# Antibody variants against a bacterial DUF3368 domain-containing protein

The target is a bacterial DUF3368 domain-containing protein: MIIISDTSPLCYLILIDCIDILPQLYGNVIITEAVYQELQAEATPEIVKKWIKNPPNWLIIETINDLSDTELDKLDQGEKEAIILAEEIKADLVILDDKIARNIANKRGLKIIGLLGILGNAAQNNLIDLSTKITELQQTSFFISPKLLNLVRKKFNLE

The starting antibody Fv, numbered sequentially along each chain, is: VH: QITLKESGPTLVKPTQTLTLTCTFSGFSLDDDLILVSWIRQPPGKALEWLASINSDGDTYNNPSLKSRLTVTKDTSKNQVVLTMTNMDPVDTATYYCAREVALENNPLVADIWGQGTLVTVSS VL: DIQMTQSPSSLSTSVGDRVTITCRASQDIMHALAWYQQKPGKAPKLLIYAADNLESGVASRFSGSGSGTDFTFTISSLQPEDVATYFCQQNYDEEQTFGQGTKLEIK

A model of the two together, with the target as the first chain:
């Protein structure tokens, strides 16, 4: 399975101490050089920067050769590179949370999953307790409305 | 191309029940991250959210109108139906249906709206 | 419920001018605010979501800012086609509420 990730889903998974669900669900996960640099930026939480200093062997870092896609200019660099790479290598799945990025990726026929979808899949595979991890996620900057929380719980039959 | 269209009566008498149908295309209400919502606008006034329905048929209703509202869906016809009881002249408004998208790490947003249908409540 | 107070209620200004509209929420809604444009006789059109994200296909002269309780919508250079009513909406909780609108006209 070829899966590519943007920056923010990885940051949140590290912050709530469940990044290891990614290799258990998907095996190797690919990030671009831009995403790798964003994980090391000064504004990035220290726990994330510490984690990325010794990247696990399941995290693959790839470079992009052609950035001349003008439709993607309104995205940040990590999202732009994630979509470009996904098309180049015909990725099976792209981890994206941003509305504009998701809309462009979907229009281009890319399959998308967000952070809450990943957590739901992990819970269905008995890797985590979804309610516990959502509570931890609510202690971060991640936004979860009551409406969104109910949609996720029903989708994964965890009520 | 995503579209929604409201249909139903344009004139209703006080105390009658209003039934409006939203017919949509270009998306399916099988995605748990998509809702269809009903929103109304009295002439010259603010928008008022009425109700929403998700892929499982769960409904979310404006508390001030909850006893009067019923929302149902027919996924095979790509339709959502609003029923509103005991209509009054103050309920005269343009009624819209809209697609709401649940954006992970972002609030829900009504990104596509129908053209609306004016419903007049008058004796 | 969460009340949205929008200001001003109407505004008349010239083509090329900078336009500023504000919304205040009665409680902290983080970034859960959207801005809509409604032209006469038409449905609302989404312009801005999550306080500052420009919807796809929306002109770059439109922008939003703010978080918590105070939000600002800006048109950097007013165009003739921008004559409309503009609404903010909180979408923080299940009970969505809208601002009362700002009618924008060209003098």
């Amino acid at each position: 399975m070829i899966i590519i990730s943007d920056t923010s889903p990885l940051c949140y998974l590290i912050l709530i101490d469940c990044i290891d669900i990614l290799p258990q669900l998907y095996g190797n996960v690919i990030i671009t050089e831009a995403v790798y640099q964003e994980l090391q930026a000064e504004a990035t939480p220290e726990i994330v920067k510490k984690w990325i200093k010794n990247p696990p062997n399941w995290l693959i870092i790839e470079t992009i050769n052609d950035l001349s896609d003008t439709e993607l200019d309104k995205l940040d660099q990590g999202e732009k590179e994630a979509i470009i790479l996904a098309e180049e290598i015909k990725a099976d799945l792209v981890i994206l949370d941003d509305k504009i990025a998701r809309n462009i990726a979907n229009k281009r026929g890319l399959k998308i999953i967000g952070l809450l979808g990943i957590l739901g899949n992990a819970a269905q595979n008995n890797l985590i307790d979804l309610s516990t991890k959502i509570t931890e996620l609510q202690q971060t900057s991640f936004f979860i409305s009551p409406k969104l929380l109910n949609l996720v719980r029903k989708k994964f039959n965890l009520e | 191309q995503i579209t929604l269209k409201e249909s139903g009566p344009t004139l209703v008498k006080p105390t009658q029940t209003l039934t409006l149908t939203c017919t949509f295309s270009g998306f399916s209400l099988d995605d748990d991250l998509i809702l269809v919502s009903w929103i109304r606008q009295p002439p010259g006034k603010a928008l008022e959210w009425l109700a929403s329905i998700n892929s499982d048929g769960d409904t979310y209703n404006n508390p001030s109108l909850k006893s009067r509202l019923t929302v149902t869906k027919d996924t095979s016809k790509n339709q959502v139906v609003l029923t509103m009881t005991n209509m009054d002249p103050v309920d005269t408004a343009t009624y819209y249906c809209a697609r709401e998208v649940a954006l992970e790490n972002n609030p829900l947003v009504a990104d596509i709206w129908g053209q609306g249908t004016l419903v007049t409540v008058s004796s | 419920d969460i009340q949205m107070t929008q200001s001003p209620s109407s505004l008349s200004t010239s083509v090329g001018d900078r336009v500023t509209i504000t919304c205040r929420a009665s409680q902290d809604i983080m970034h859960a605010l959207a801005w809509y444009q409604q032209k006469p006789g038409k449905a609302p059109k989404l312009l801005i979501y999550a306080a500052d994200n420009l919807e796809s296909g929306v002109a770059s002269r439109f922008s939003g800012s703010g978080s918590g309780t105070d939000f600002t919508f800006t048109i950097s250079s007013l165009q003739p086609e921008d004559v409309a009513t503009y609404f903010c909406q909180q979408n923080y909780d299940e009970e969505q509420t809208f601002g009362q609108g700002t009618k924008l006209e060209i003098k």

All structures and binding effects described here are predicted by computation, not measured in the laboratory.

## Around target N150

Heavy Y60R, in CDR-H2, is a poorer predicted binder than the starting design. The tyrosine only grazes target K147, N150 and L151, and the arginine variant has no reliable modelled pose. A positive charge may be unwelcome beside this lysine-rich helix. The starting design remains the current lead.

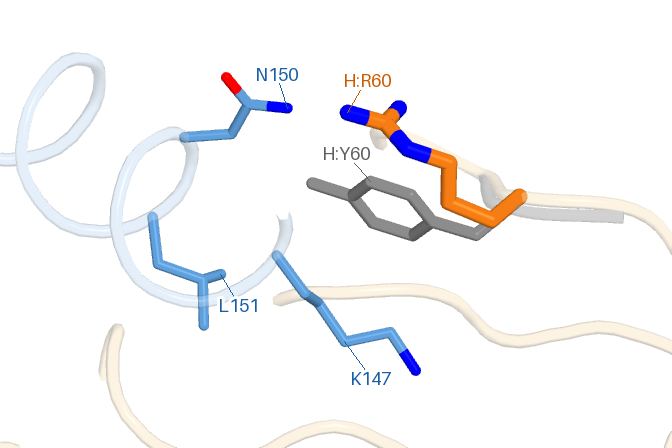
Heavy Y60R laid onto the earlier pose, with the old side chain gray, the new one orange and target K147, N150 and L151 blue. In every panel, a dashed line is a polar contact in that particular model; only those that persist from model to model count as bonds in the text.

Light E94K, in CDR-L3, leaves predicted affinity about the same and is not kept. The glutamate hydrogen-bonds to target N150, whereas the lysine rests against target P146. Among other adjustments, heavy S52 gains a hydrogen bond to target K147 and heavy D32 loses contact with target K155. These exchanges may roughly cancel.

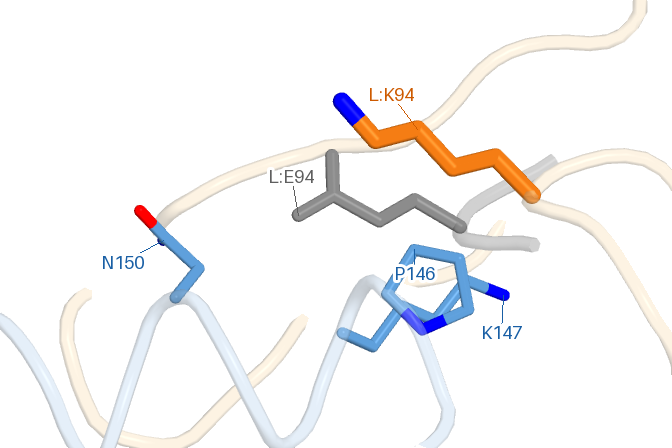
Light E94K with target P146, K147 and N150.

## Around target K99

Heavy N106M/light Y49Q comes out behind in the prediction. Heavy N106, in CDR-H3, only brushes target D97 and F143. Light Y49, a framework residue, lies against target K99 and hydrogen-bonds to the backbone of target I100. Glutamine offers the lysine no aromatic face, which could be costly, but the new pose is uncertain and neither substitution is tested alone.

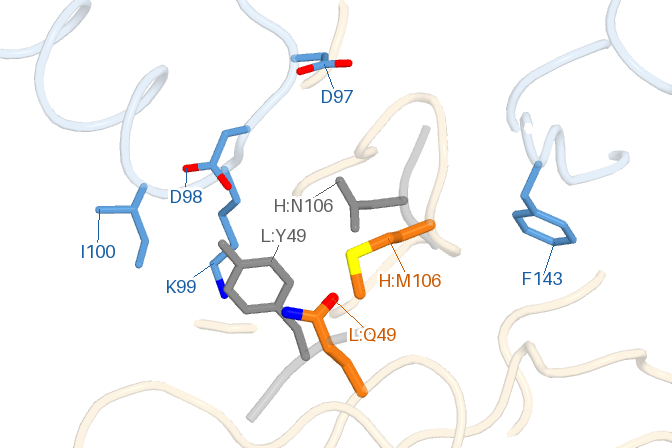
Heavy N106M/light Y49Q with target D97, D98, K99, I100 and F143.

With light E55R, in CDR-L2, predicted affinity decreases. The glutamate forms a salt bridge with target K99, so arginine puts a like charge where an opposite one was. The variant cannot be placed confidently, but exchanging attraction for repulsion is a likely explanation.

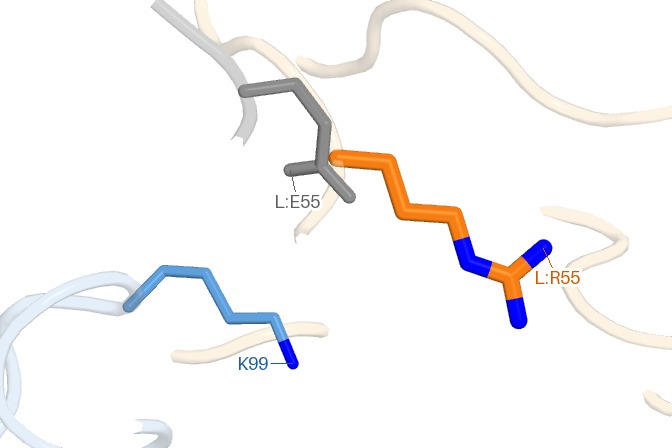
Light E55R with target K99.

## Along the helix bearing target K147 and L151

Heavy E100D, in CDR-H3, is inferior by the score. The glutamate makes a salt bridge with target K147. Aspartate keeps the charge but is one methylene shorter, so it may reach the lysine less easily or alter the shape of the loop. There is no dependable pose to distinguish these possibilities.

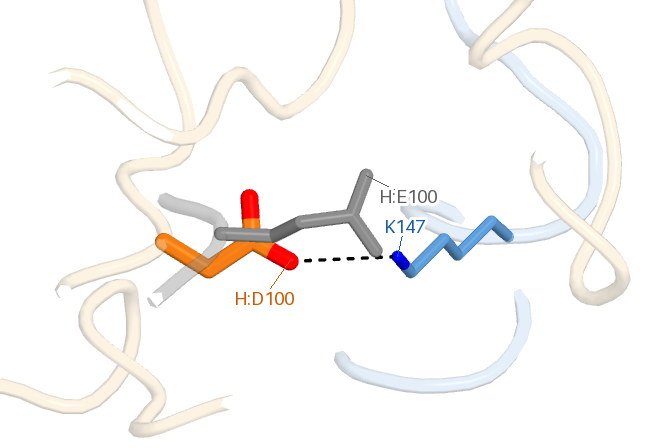
Heavy E100D with target K147.

Heavy L35E, in CDR-H1, brings a predicted loss. The leucine makes only glancing contact with target K147 and L151, and the variant's placement is uncertain. Glutamate might seem a natural partner for the lysine, but a carboxylate near a hydrophobic surface can pay more for shedding water than it recovers through charge pairing.

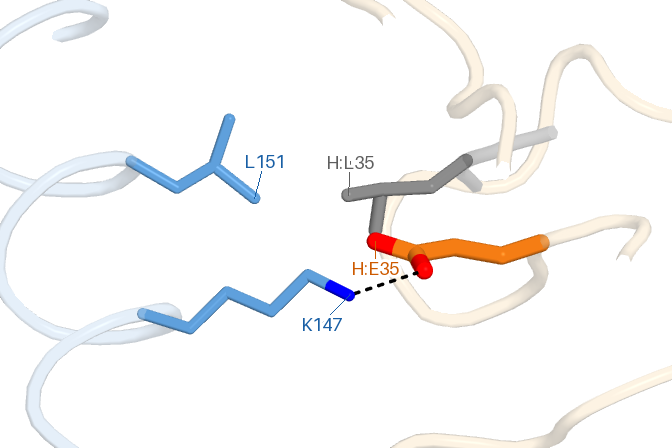
Heavy L35E with target K147 and L151.

Heavy L33F, also in CDR-H1, comes out about level in the prediction and is set aside. The leucine skims target R102, while the larger phenylalanine settles against target L148 and V152. That hydrophobic packing may be offset elsewhere: heavy D58 loses its salt bridge with target K154, and light A32 loses contact with target F143.

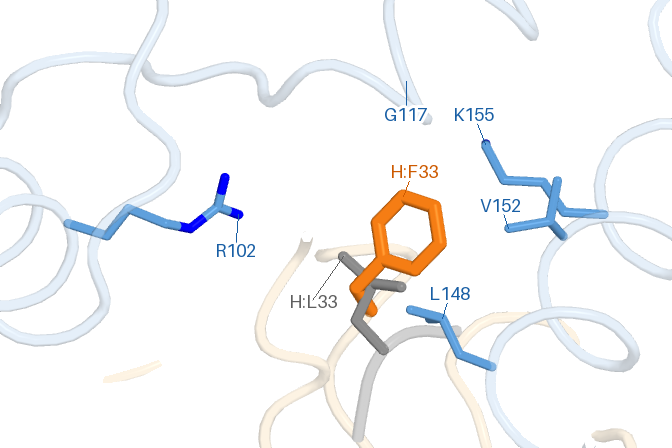
Heavy L33F with target R102, G117, L148, V152 and K155.

Heavy L35D is a poorer predicted binder than the current lead, which is still the starting design. A carboxylate again replaces the leucine near target K147 and L151, and again no trustworthy pose emerges. Since both acids fall behind, the trouble probably lies in the charge or the lost hydrophobic side chain more than in reach.

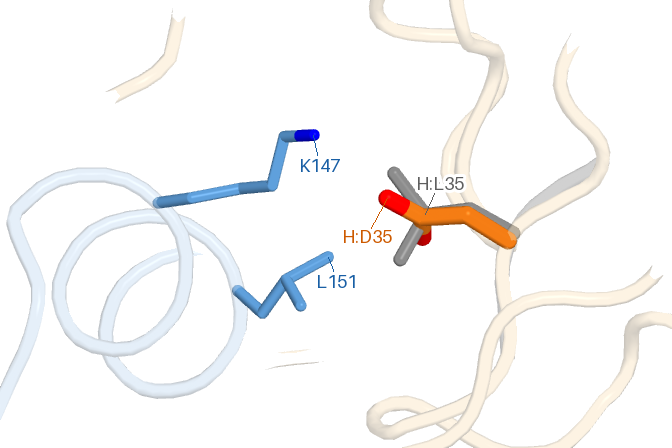
Heavy L35D laid onto the earlier pose, with target K147 and L151.

## The target loops bearing F143 and D97

Heavy N106G, in CDR-H3, produces a large predicted gain and becomes the current lead. Where asparagine hardly meets target D97 and F143, glycine forms a backbone-to-backbone hydrogen bond with target F143. Having no side chain, and allowing unusual backbone angles, glycine plausibly lets the two main chains approach closely.

The effects spread beyond this position. Heavy A102 now contacts target L148, and heavy D56 contacts target L151 and forms a salt bridge with target K154. Meanwhile, heavy D32 leaves target K155, light H31 leaves target F143, and heavy E100 loses its salt bridge with target K147. That bridge is evidently dispensable in this pose, so its loss alone may not explain the heavy E100D result.

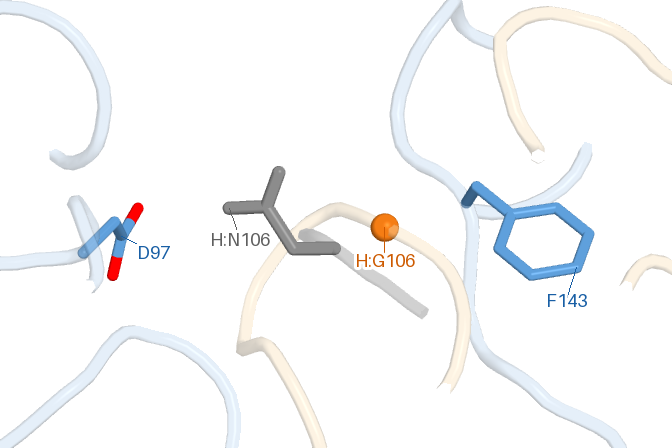
Heavy N106G with target D97 and F143.

Heavy P107I/light M30Y comes out ahead in the prediction, and both substitutions join the current lead. These positions, in CDR-H3 and CDR-L1, lie against target F143 before and after. Isoleucine removes proline's backbone constraint and tyrosine offers an aromatic partner to the phenylalanine, but their contributions cannot be separated.

The pose also shifts. Heavy D32 gains a salt bridge with target R102 and a hydrogen bond to the backbone of target G114, while heavy L33 reaches target L116. Heavy D56 and D58 give up their salt bridges with target K154, and heavy D56 leaves target L151. Some of the benefit may therefore come from reseating CDR-H1.

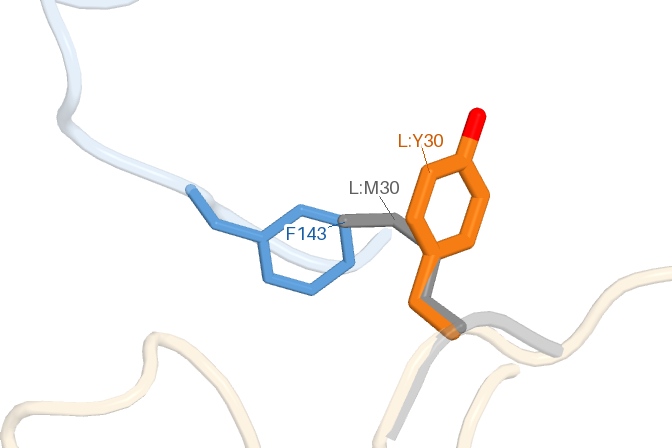
Light M30Y with target F143, the old binder laid onto the new pose.

Predicted affinity increases with heavy L103T, in CDR-H3, which is carried forward. Both leucine and threonine lie against target K99, so the visible differences are elsewhere. Heavy V101 now contacts that lysine too, heavy D111 hydrogen-bonds to target N103, and light S56 meets target I100. The smaller threonine may let its neighbours settle closer to this helix.

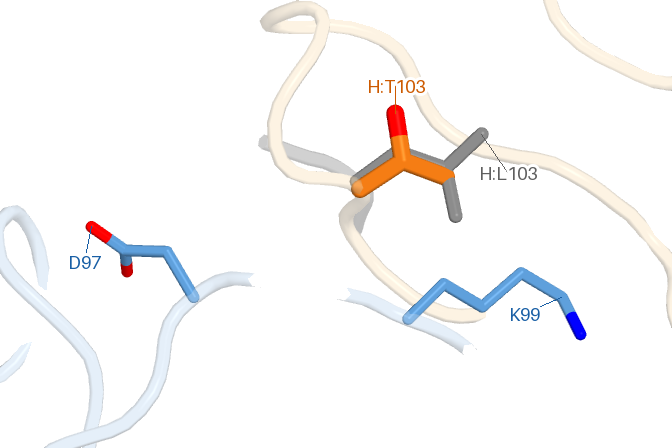
Heavy L103T with target D97 and K99.

## Around target F143 and K154

Light H31L, in CDR-L1, is roughly equal by the score and is not adopted. The histidine is back against target F143 in the current lead, whereas leucine finds no consistent target contact. With other binder residues already surrounding that ring, the histidine's contribution appears small.

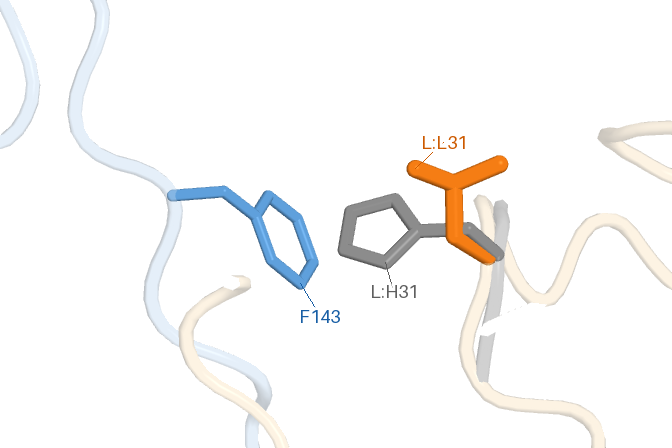
Light H31L with target F143.

Heavy D58E, in CDR-H2, gives neither a clear predicted gain nor a loss, so aspartate stays. Either acid rests against target K154. The extra methylene preserves the charge and brings no new interaction, which suggests that exact length matters little here.

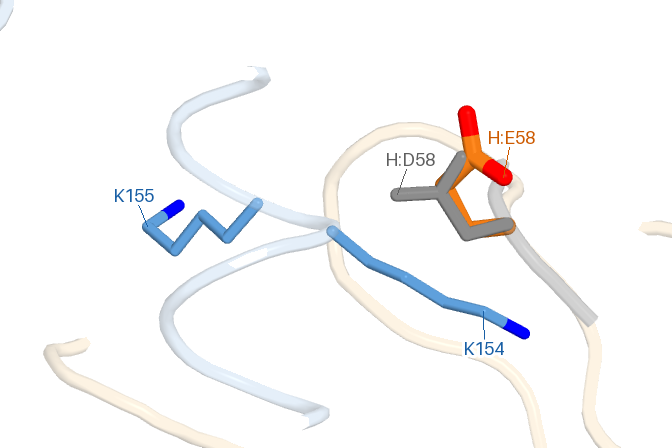
Heavy D58E with target K154 and K155.

With heavy I107V, predicted affinity holds about steady, and the current lead keeps isoleucine. Both branched, hydrophobic side chains contact target F143 from CDR-H3. Valine is one carbon smaller but apparently supplies enough surface for the ring.

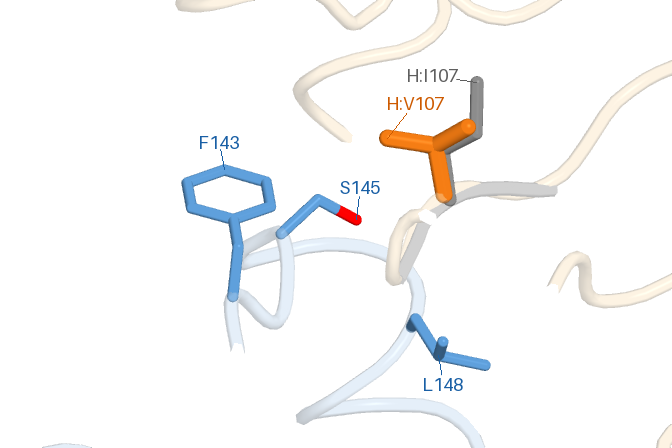
Heavy I107V with target F143, S145 and L148.

Light Y92H, in CDR-L3, is a comparable predicted binder and is not retained. Histidine loses the tyrosine's contact with target F143 but keeps both the packing against target P146 and the main-chain hydrogen bond with target K147. Those surviving interactions may be the more important ones at this position.

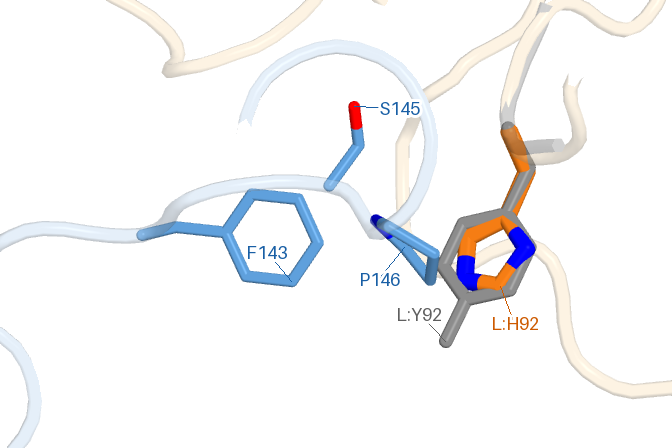
Light Y92H with target F143, S145 and P146.

## Around target L116 and K74

Heavy L33A/G106L comes out far behind in the prediction. In the current lead, heavy L33 nestles against target L116, L151 and V152, while alanine only just reaches target L151. Heavy G106 by now hydrogen-bonds through its backbone to target S145. Leucine there keeps the backbone-to-backbone bond and adds contacts with target L116, F142, F143 and I144.

Elsewhere, heavy D32 loses its salt bridge and backbone hydrogen bond with target R102, leaves target I113 and meets target K155 instead. The alanine may leave a hydrophobic patch poorly covered, the new leucine may crowd the interface, or both. The variant cannot apportion the blame, but it shows that added contacts at one position need not improve the whole design.

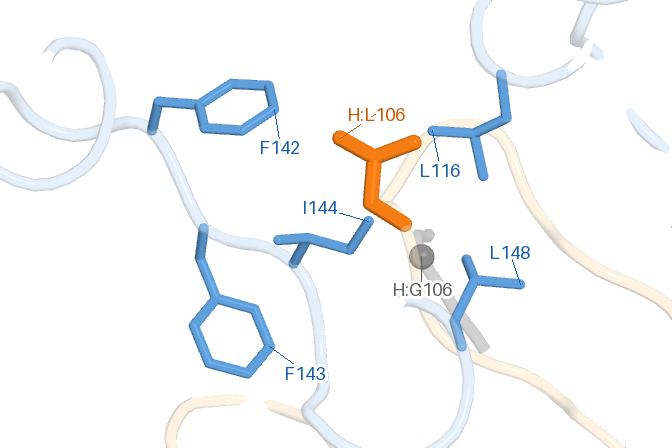
Heavy G106L with target L116, F142, F143, I144 and L148.

Light S56Y, in CDR-L2, finishes about even in the prediction, so serine remains. Tyrosine keeps the contact with target I100 but loses the hydrogen bond to target K74. That bond may be worth little, or the larger ring's packing may compensate for it.

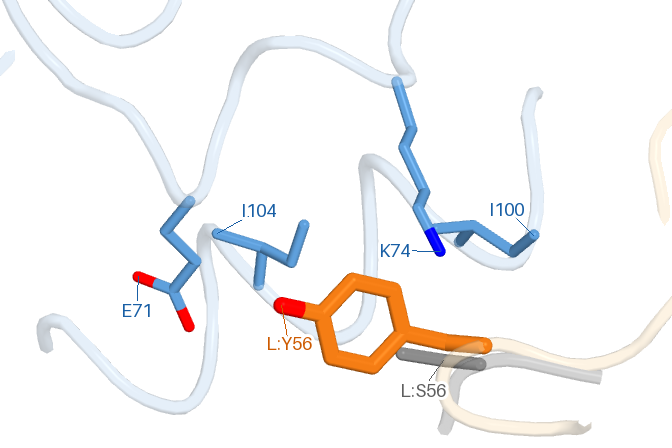
Light S56Y with target E71, K74, I100 and I104.

## The whole interface

The best design overall carries heavy L103T/N106G/P107I and light M30Y, and is a far better predicted binder than the start, with a confidently modelled interface. Its sequence is: VH: QITLKESGPTLVKPTQTLTLTCTFSGFSLDDDLILVSWIRQPPGKALEWLASINSDGDTYNNPSLKSRLTVTKDTSKNQVVLTMTNMDPVDTATYYCAREVATENGILVADIWGQGTLVTVSS VL: DIQMTQSPSSLSTSVGDRVTITCRASQDIYHALAWYQQKPGKAPKLLIYAADNLESGVASRFSGSGSGTDFTFTISSLQPEDVATYFCQQNYDEEQTFGQGTKLEIK

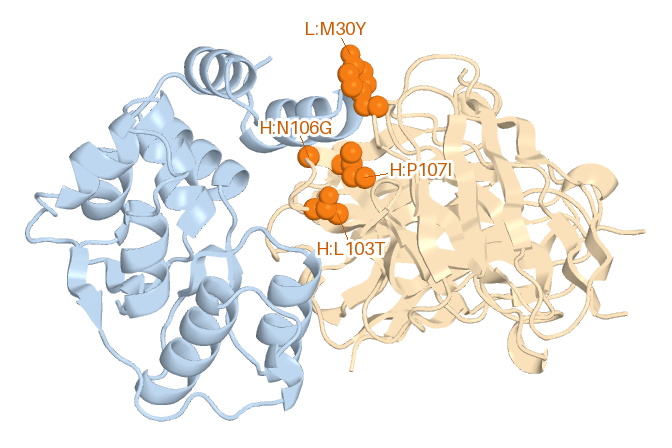
The final complex, with the target pale blue, the binder pale orange and the side chains that differ from the start as orange spheres.

The predictions favor a CDR-H3 whose backbone lies close to the target loop spanning F143 to S145. Glycine at heavy 106 has the strongest support, and both variants with a bulky hydrophobic residue there fall behind, although each has a second substitution. Threonine is preferred to leucine at heavy 103. Around target F143, isoleucine at heavy 107 and tyrosine at light 30 are favored as a pair, with valine serving about as well as isoleucine.

The hydrophobic patch of target L116, L148, L151 and V152 is met by nonpolar side chains at heavy L33, L35, A102 and L108. The surrounding positive charges are met by acids: heavy D32 pairs with target R102, heavy D56 with target K155, heavy E100 once more with target K147, and heavy D111 and light E55 with target K99, against which light Y49 also rests.

The predictions argue against arginine at heavy 60 or light 55, an acid at heavy 35, shortening heavy E100, and shrinking heavy L33 while enlarging heavy G106. Heavy 58 and light 31, 56, 92 and 94 each tolerate the one alternative tried. Overall, the favored binder combines a close backbone fit at the target loop, nonpolar cover for the hydrophobic patch, and acids placed to reach the basic residues around it.